# Tuning a nanobody against a DUF4431 domain-containing protein

The target is a DUF4431 domain-containing protein from Enterobacterales, possibly a single domain of it.

Target sequence: MLNMLMKFTLSIAILFYNFDAYAACLKEGDKVVLSGVMKEELFYGPPNWGEDRKHDEKLLYWILHLNSPLKCVVDANNEQKGWGSNVQLIINGEDYKTKRNLLNHHVTVDGNVMLAVTGYHMTPVLLKDTSFKPTKEK

Starting nanobody, numbered sequentially rather than by an antibody scheme: EVQLVESGGGLVQPGRSLTLSCAASGFNFGNSRYGWYRQAPGKQRELVAAIRLGITQYADSVKGRFTISRDNAKNSIYLQMNSLRPEDTALYYCARKGIRSDNSPSVWGQGTQVTVSS

Folding the sequences together gives this model.
Amino acid sequence: MLNMLMKFTLSIAILFYNFDAYAACLKEGDKVVLSGVMKEELFYGPPNWGEDRKHDEKLLYWILHLNSPLKCVVDANNEQKGWGSNVQLIINGEDYKTKRNLLNHHVTVDGNVMLAVTGYHMTPVLLKDTSFKPTKEK
Amino acid sequence: EVQLVESGGGLVQPGRSLTLSCAASGFNFGNSRYGWYRQAPGKQRELVAAIRLGITQYADSVKGRFTISRDNAKNSIYLQMNSLRPEDTALYYCARKGIRSDNSPSVWGQGTQVTVSS
């Protein structure tokens, strides 16, 4: 009957959706590919973290503004942590010099997930060991 | 968006303690910078205490008397105020403030009044 075929296709779609949800939770060390607009942003560090900008350390970091917020990130205890649409990139010295033309453009970045632990980590989730991929045709 | 609601203000005698609470809604990140600020009549608003990733800062006038803390599970920020003085009388605000140079938009609560008087 036609109803069995429609139920079969719906079940397949639900199964795929569930697999994607389970595979989408990120944790420390995971390899990921993220896309968004990359910007160099000025932050203020010690001793007063922006309350005394004249004397506070100036920190220039590259921030990937994601197209969509990260959906699922967990710590070592499998507890979900808060997210944002912004990911700080740990940029090596070579890329910091040679990839500046990518700033203020849409980029795709390959890297490993790092969770924030120090005051120098400006976003809840960071990427380290970063490399920039060519943008595929949309 | 983040919304901030303060509570716990009131009238207390000098030398007593109060705990202020700030409930943050629509948010569960541990990375945001939160602070308590106060404004007394005729004075500029000033930082009292700030916290981010366990790093705390205090105004000199409150060091040793006030403690800021955060409970990520409850999305709440607290200010424990001990040994209160009349000079601590002010409207106390909770704020989530940007740490970027461009003065990223801050989110402020409406404030809770603390009055220290005999």
């Amino acid at each position: 009957m036609l109803n069995m075929l429609m139920k079969f296709t719906l079940s397949i779609a639900i199964l795929f959706y569930n697999f994607d949800a389970y595979a989408a939770c990120l944790k420390e060390g995971d390899k990921v590919v993220l896309s968004g607009v990359m910007k160099e942003e000025l932050f203020y560090g010690p001793p007063n973290w922006g309350e005394d900008r004249k004397h506070d350390e100036k920190l220039l970091y590259w921030i990937l503004h994601l197209n969509s917020p990260l959906k699922c990130v967990v710590d070592a205890n499998n507890e979900q942590k808060g997210w944002g649409s912004n990911v700080q990139l740990i940029i090596n010295g070579e890329d910091y010099k040679t990839k500046r033309n990518l700033l203020n453009h849409h980029v795709t970045v390959d890297g490993n997930v790092m969770l924030a632990v120090t005051g120098y980590h400006m976003t809840p989730v960071l990427l380290k060991d970063t490399s920039f991929k060519p943008t595929k045709e949309k | 968006e983040v919304q901030l609601v303060e509570s716990g203000g009131g009238l207390v005698q000098p030398g007593r303690s109060l705990t202020l609470s700030c409930a943050a809604s629509g948010f569960n990140f541990g990375n945001s910078r939160y602070g308590w600020y106060r404004q007394a009549p005729g004075k500029q608003r000033e930082l009292v205490a700030a916290i981010r990733l366990g790093i705390t800062q205090y105004a000199d006038s409150v060091k040793g008397r006030f403690t800021i803390s955060r409970d990520n599970a409850k999305n709440s920020i607290y200010l424990q105020m001990n040994s209160l003085r009349p000079e601590d009388t002010a409207l106390y605000y909770c704020a989530r403030k940007g740490i970027r140079s461009d003065n990223s938009p801050s989110v402020w609560g409406q404030g809770t009044q603390v009055t220290v008087s005999s």

Every structure and outcome here is a computational prediction, not a measurement.

## CDR1

The first design carries p.Arg33Leu, and predicted binding deteriorates versus the starting nanobody. Binder Arg33, in CDR1, lies against target Glu51 and forms a salt bridge with it. Leucine cannot pair with that carboxylate, which may be why the complex can no longer be modelled with confidence.

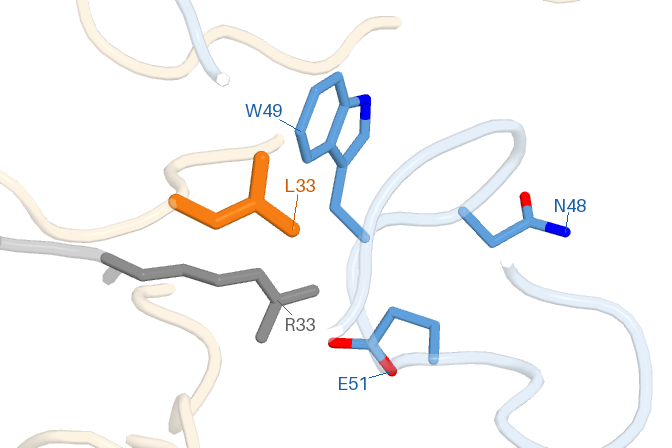
The p.Arg33Leu mutation, with the old side chain gray, the new one orange, and target Asn48, Trp49 and Glu51 blue. Throughout, dashed lines are the polar contacts of just the one model drawn; the description keeps to bonds found in a majority of the models.

The outcome of p.Arg33His is a predicted loss of binding. Again no reliable pose emerges. Histidine is polar, but short and mostly neutral, so it probably cannot replace the salt bridge either. The starting design remains the current lead.

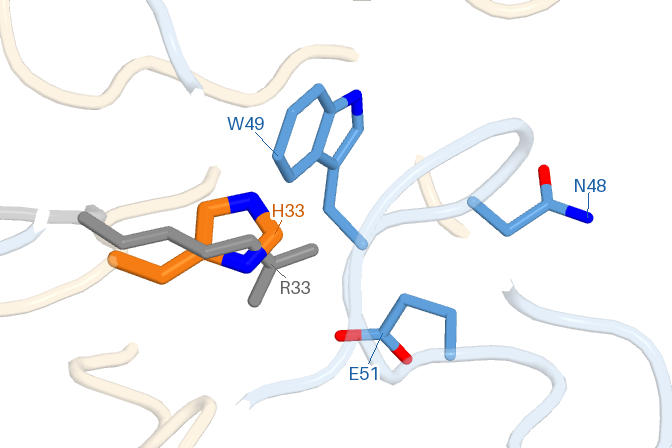
The p.Arg33His mutation beside target Asn48, Trp49 and Glu51.

With p.Asn31Val installed, the nanobody is predicted to be a superior binder and becomes the current lead. Binder Asn31 hydrogen-bonds to the backbone of target His121 and Thr123 and rests against Thr123 and Pro124. Valine keeps only the Pro124 contact, while binder Leu53 picks up target Thr118. A small hydrophobe against the proline ring may be worth more than hydrogen bonds that compete with water.

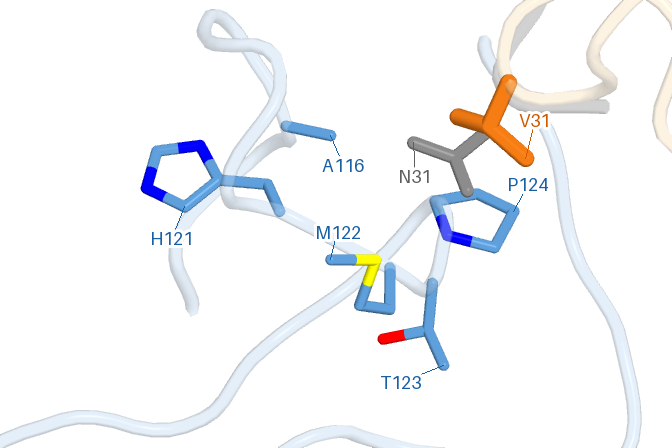
The p.Asn31Val mutation with target His121, Thr123 and Pro124.

## CDR2 and CDR3

Put simply, p.Leu53His/p.Asp102Tyr is expected to make the nanobody stick far less tightly. In the current lead, CDR2's Leu53 leans on target Thr118, and CDR3's Asp102 has no consistent partner. The double mutant cannot be placed reliably, and neither mutation can be singled out.

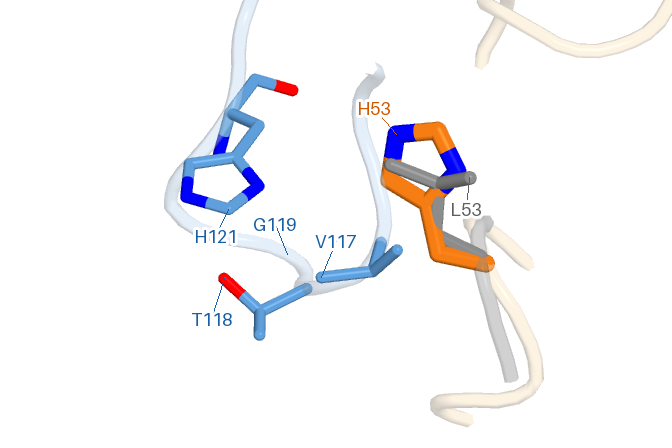
The p.Leu53His mutation laid onto the earlier pose, with target Val117, Thr118, Gly119 and His121.

For p.Lys97Leu, modelled binding deteriorates sharply. Lys97, at the base of the binder's CDR3, only grazes target Glu51, yet the leucine variant has no dependable pose. So slight a contact hardly explains this, though losing a positive charge near the glutamate may contribute.

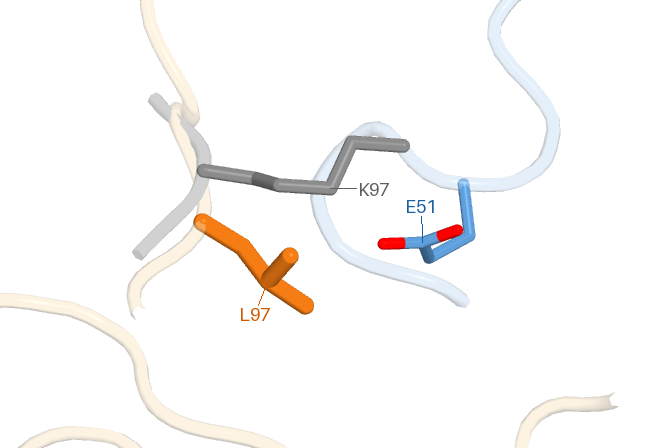
The p.Lys97Leu mutation and target Glu51.

The outcome of p.Gly54Asn/p.Gly98Pro is a predicted gain in binding, and both mutations are carried forward. Neither glycine has a lasting target contact. In CDR2, the new Asn54 sits against target Thr118 and hydrogen-bonds to the Gly119 backbone. In CDR3, Pro98 just brushes target Arg53, and Ile99 gains contact with target Phe43. The asparagine may add grip while the proline stiffens its loop, but their contributions cannot be separated.

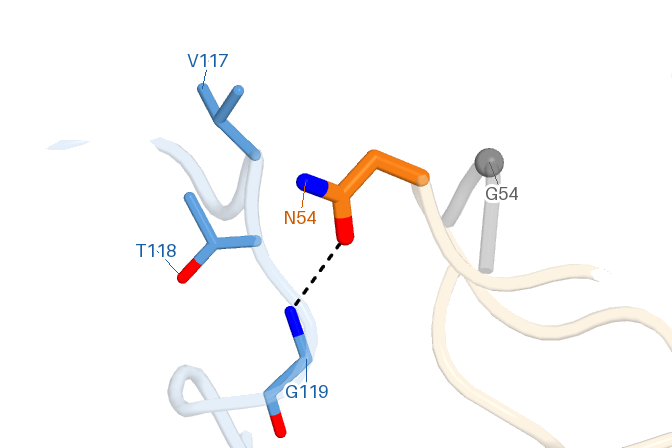
The p.Gly54Asn mutation with target Val117, Thr118 and Gly119.

With p.Arg100Leu installed, the design is modelled as an inferior binder. CDR3's Arg100 forms a salt bridge with target Glu41, lies along Phe43 and bonds through its backbone to target Arg53. Leucine keeps Phe43 and reaches target Asn86, but loses both polar links. Binder Ser101 also lets go of target Leu42 and Tyr44, so the disturbance seems to spread along the loop, outweighing a new contact between binder Ile55 and target Gly119.

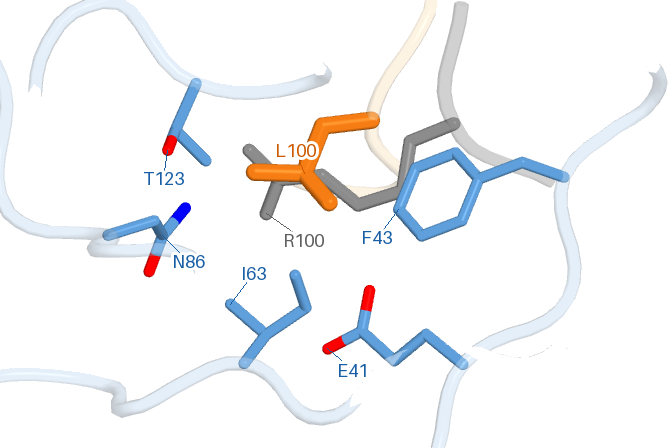
The p.Arg100Leu mutation near target Glu41, Phe43 and Asn86, with the old binder laid onto the new pose.

## Facing target Trp49 and the Gly119 loop

Put simply, p.Arg33Leu/p.Ile55Trp gives a far weaker predicted hold. Binder Arg33 pairs with target Glu51 and bonds to the Trp49 backbone, whereas Leu33 meets target Gly119. In CDR2, Ile55 touches target Trp49, and tryptophan extends that footprint across Val117, Thr118 and Gly119.

The pose also shifts. Framework residues Tyr37 and Leu47 leave target Glu51 for hydrogen bonds to Asn48, binder Gln57 bonds to target Trp49, and binder Leu53 loses target Thr118. The new contacts apparently do not repay the lost ones, although the tryptophan's own effect is not isolated.

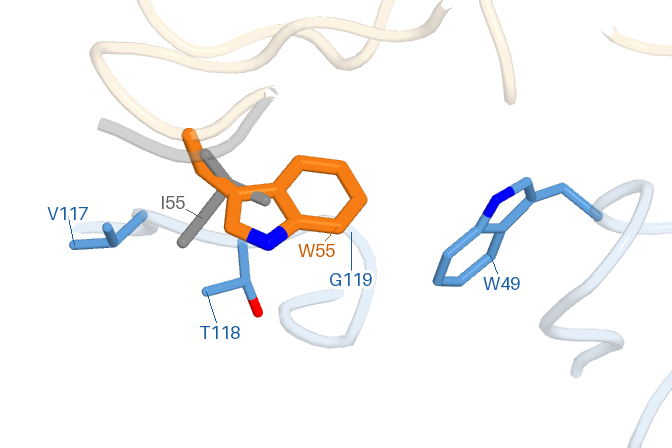
The p.Ile55Trp mutation with target Trp49, Val117, Thr118 and Gly119, the old binder laid onto the new pose.

For p.Asn54Leu, computed binding deteriorates versus the current lead. Leucine gives up asparagine's contact with target Thr118 and its bond to the Gly119 backbone, settling against Val117 instead, while binder Ile55 meets target Gly119. This stretch of backbone appears to prefer a polar partner.

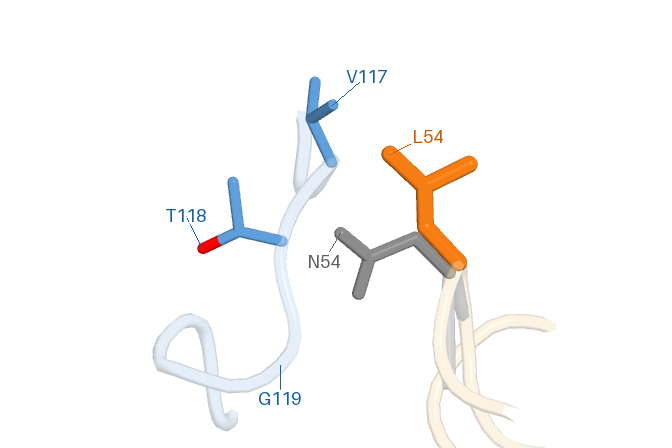
The p.Asn54Leu mutation beside target Val117, Thr118 and Gly119.

The outcome of p.Leu53Gly is a large predicted loss of binding. Binder Leu53 by now covers target Ala116, Val117, Thr118 and His121, and glycine holds none of them. Binder Gln57 also loses its bond to the target Asn48 backbone. Binder Asn28, Val31 and Arg52 gain contacts with target Pro124, Met122 and Trp49 respectively, but the missing hydrophobic surface, and perhaps a floppier CDR2, probably matter more.

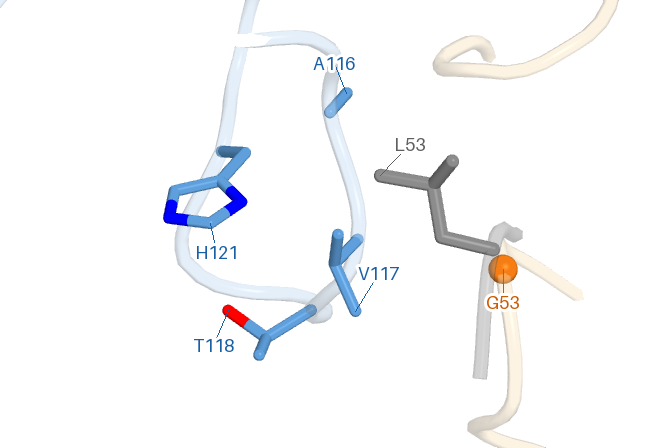
The p.Leu53Gly mutation with target Ala116, Val117, Thr118 and His121.

With p.Arg52Ile installed, the nanobody is expected to be a far inferior binder. CDR2's Arg52 hydrogen-bonds to the backbone of target Gly119 and His121. Isoleucine's short, branched side chain has no donor to offer, a plausible reason why no convincing complex is found.

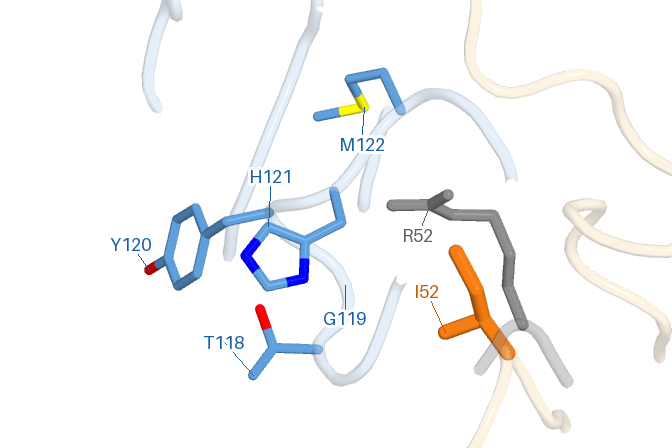
The p.Arg52Ile mutation with target Gly119, Tyr120, His121 and Met122.

Put simply, p.Arg52Lys is predicted to make the nanobody stick more tightly, and this design becomes the current lead. Lysine keeps the bonds to both backbone sites and also nestles against target Gly119 and Met122. Binder Phe27, Asn28 and Leu53 gain contacts with target Trp83, Pro124 and Gly119 respectively. Meanwhile, binder Gln57 loses its bond to target Asn48, and binder Ile99 leaves target Phe43. Position 52 seems to need a long, positively charged donor, and the slimmer lysine may fit better.

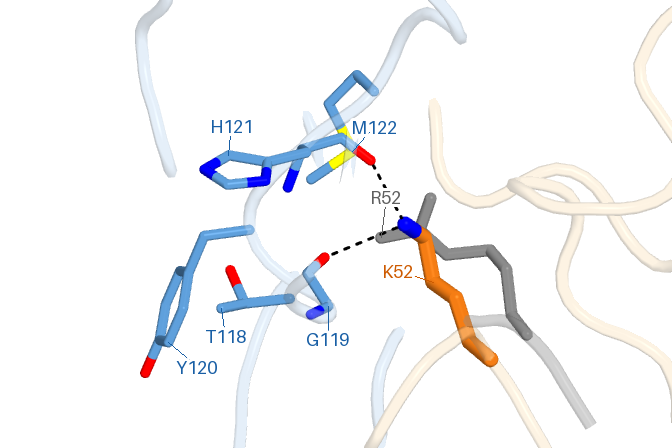
The p.Arg52Lys mutation with target Gly119, Tyr120, His121 and Met122.

For p.Leu53Val, predicted binding holds about steady, so the current lead keeps leucine. Valine retains target Val117, Thr118 and Gly119 but misses Ala116, and binder Phe27 slips off target Trp83. Set beside the glycine result, this suggests that a smaller hydrophobe suffices if it still covers the middle of the patch.

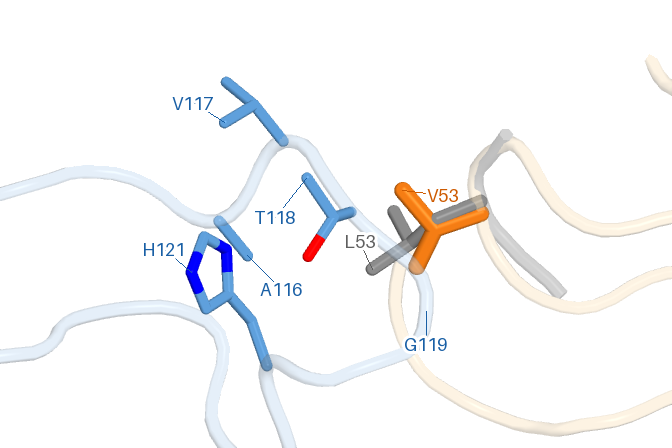
The p.Leu53Val mutation beside target Ala116, Val117, Thr118 and Gly119.

## The target's Glu51 loop and the interface rim

The outcome of p.Arg33Ala is a large loss of computed binding. Binder Arg33 here lies against target Trp49 and Glu51, with the salt bridge intact. Alanine removes both reach and charge, and the pose becomes uncertain. As with leucine and histidine, the missing ion pair is a likely cause.

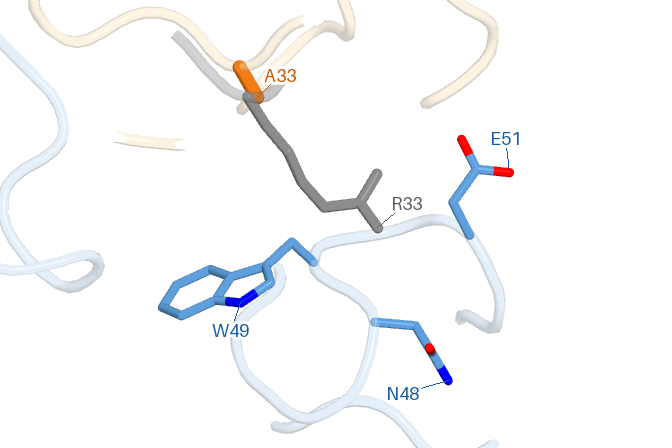
The p.Arg33Ala mutation with target Asn48, Trp49 and Glu51.

With p.Lys97Leu/p.Ser101Leu installed, the design is predicted to be a much poorer binder. In the current lead, Lys97 forms a salt bridge with target Glu51. Binder Ser101 pairs backbone to backbone with target Leu42 and fits against Leu42 and Tyr44. The variant has no trustworthy pose, but p.Lys97Leu alone is already damaging, so this says little about position 101.

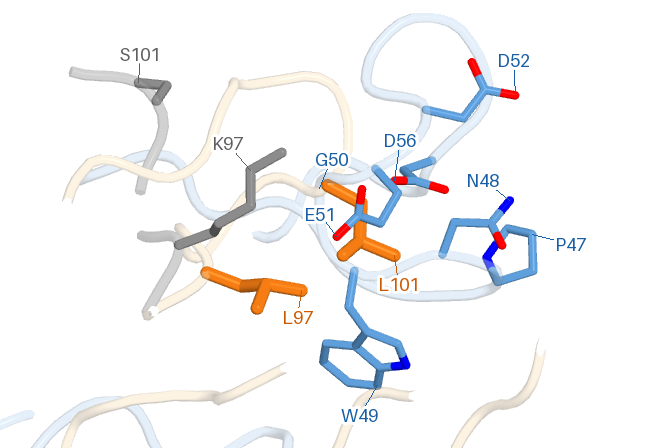
The p.Lys97Leu/p.Ser101Leu variant laid onto the earlier pose, with target residues including Trp49, Glu51, Asp52 and Asp56.

Put simply, p.Gln57Asn loosens the modelled grip. CDR2's Gln57 hydrogen-bonds to the backbone of target Pro47 and rests on Asn48. Asparagine only skims target Pro47 and Trp49, and binder Ile99 loses its contact with that tryptophan. The amide is the same, so the side chain is probably one methylene too short.

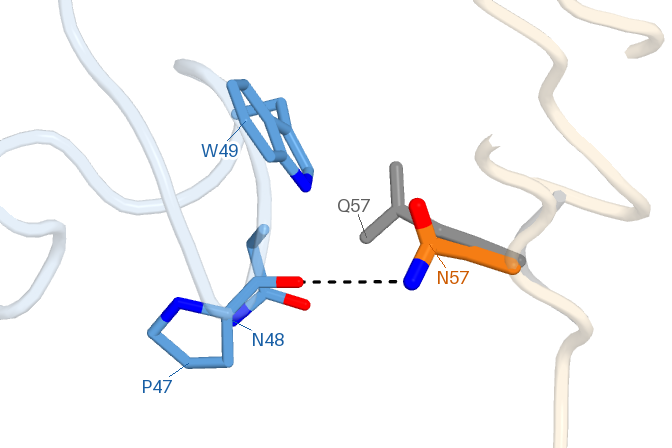
The p.Gln57Asn mutation with target Pro47, Asn48 and Trp49.

For p.Ser104Lys, predicted binding deteriorates steeply versus the current lead. CDR3's Ser104 has no regular target partner. Lysine makes only a glancing contact with target Arg53, and binder Leu53 loses target Gly119. Charge repulsion is possible, but these contacts do not account for so large a drop.

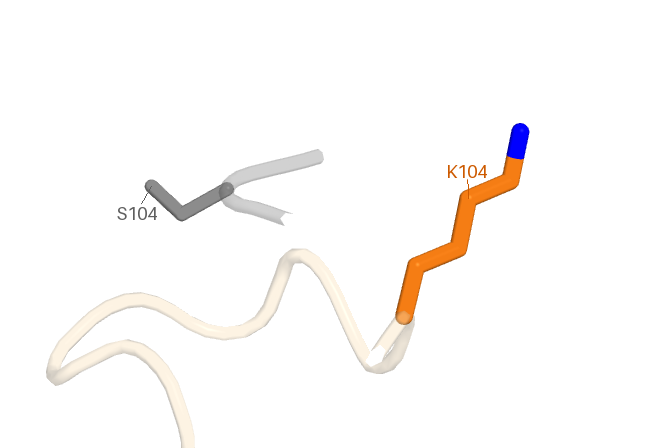
The p.Ser104Lys mutation, with the old binder laid onto the new pose and no target residue close enough to draw.

The outcome of p.Tyr34Leu/p.Lys97Leu is a large predicted loss of binding. CDR1's Tyr34 makes no persistent target contact, while binder Lys97 supplies a salt bridge to target Glu51. The double mutant cannot be positioned with confidence. Losing the lysine could be enough, leaving the tyrosine's role unresolved.

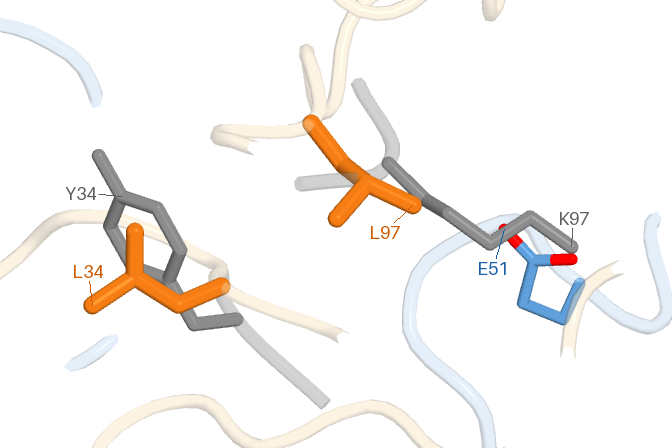
The p.Tyr34Leu/p.Lys97Leu mutations with target Glu51.

## The whole interface

The best design carries p.Asn31Val/p.Arg52Lys/p.Gly54Asn/p.Gly98Pro. It is predicted to bind far better than the starting nanobody, with moderate confidence in the modelled interface.

Final sequence: EVQLVESGGGLVQPGRSLTLSCAASGFNFGVSRYGWYRQAPGKQRELVAAIKLNITQYADSVKGRFTISRDNAKNSIYLQMNSLRPEDTALYYCARKPIRSDNSPSVWGQGTQVTVSS

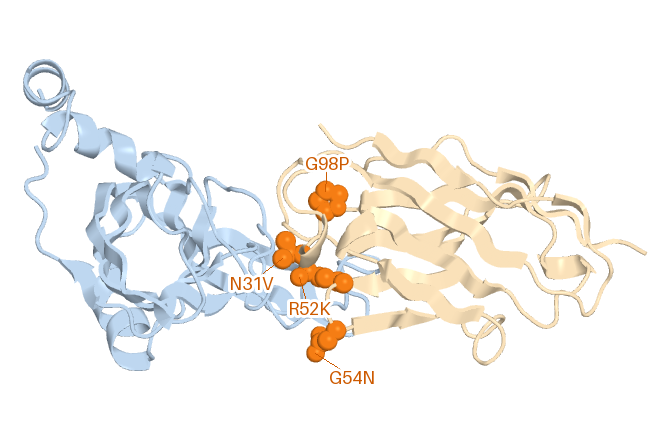
The final complex, with the target pale blue, the binder pale orange and the side chains that differ from the start as orange spheres.

The predictions favor positive charge around target Glu51, supplied by binder Arg33 and Lys97, with framework Tyr37 and Leu47 alongside. They also favor binder Arg100 opposite target Glu41, flanked by Ile99 and Ser101, whose backbones pair with the target strand at Tyr44 and Leu42.

Along the target loop from Ala116 to Pro124, they favor a mix of hydrogen bonds to backbone and modest hydrophobes. On the binder, that means a long donor at 52, lysine ahead of arginine, with leucine or valine at 53 and valine at 31. Asparagine is preferred to leucine at 54, while Pro98 is supported only in combination with that asparagine. At 57, glutamine has the reach for the target Pro47 backbone.

The models argue against removing the binder's charges at 33, 52, 97 or 100, stripping the side chain from 53, shortening 57 or placing lysine at 104. Every design that trades one of those charged residues for a hydrophobe is predicted to bind less well.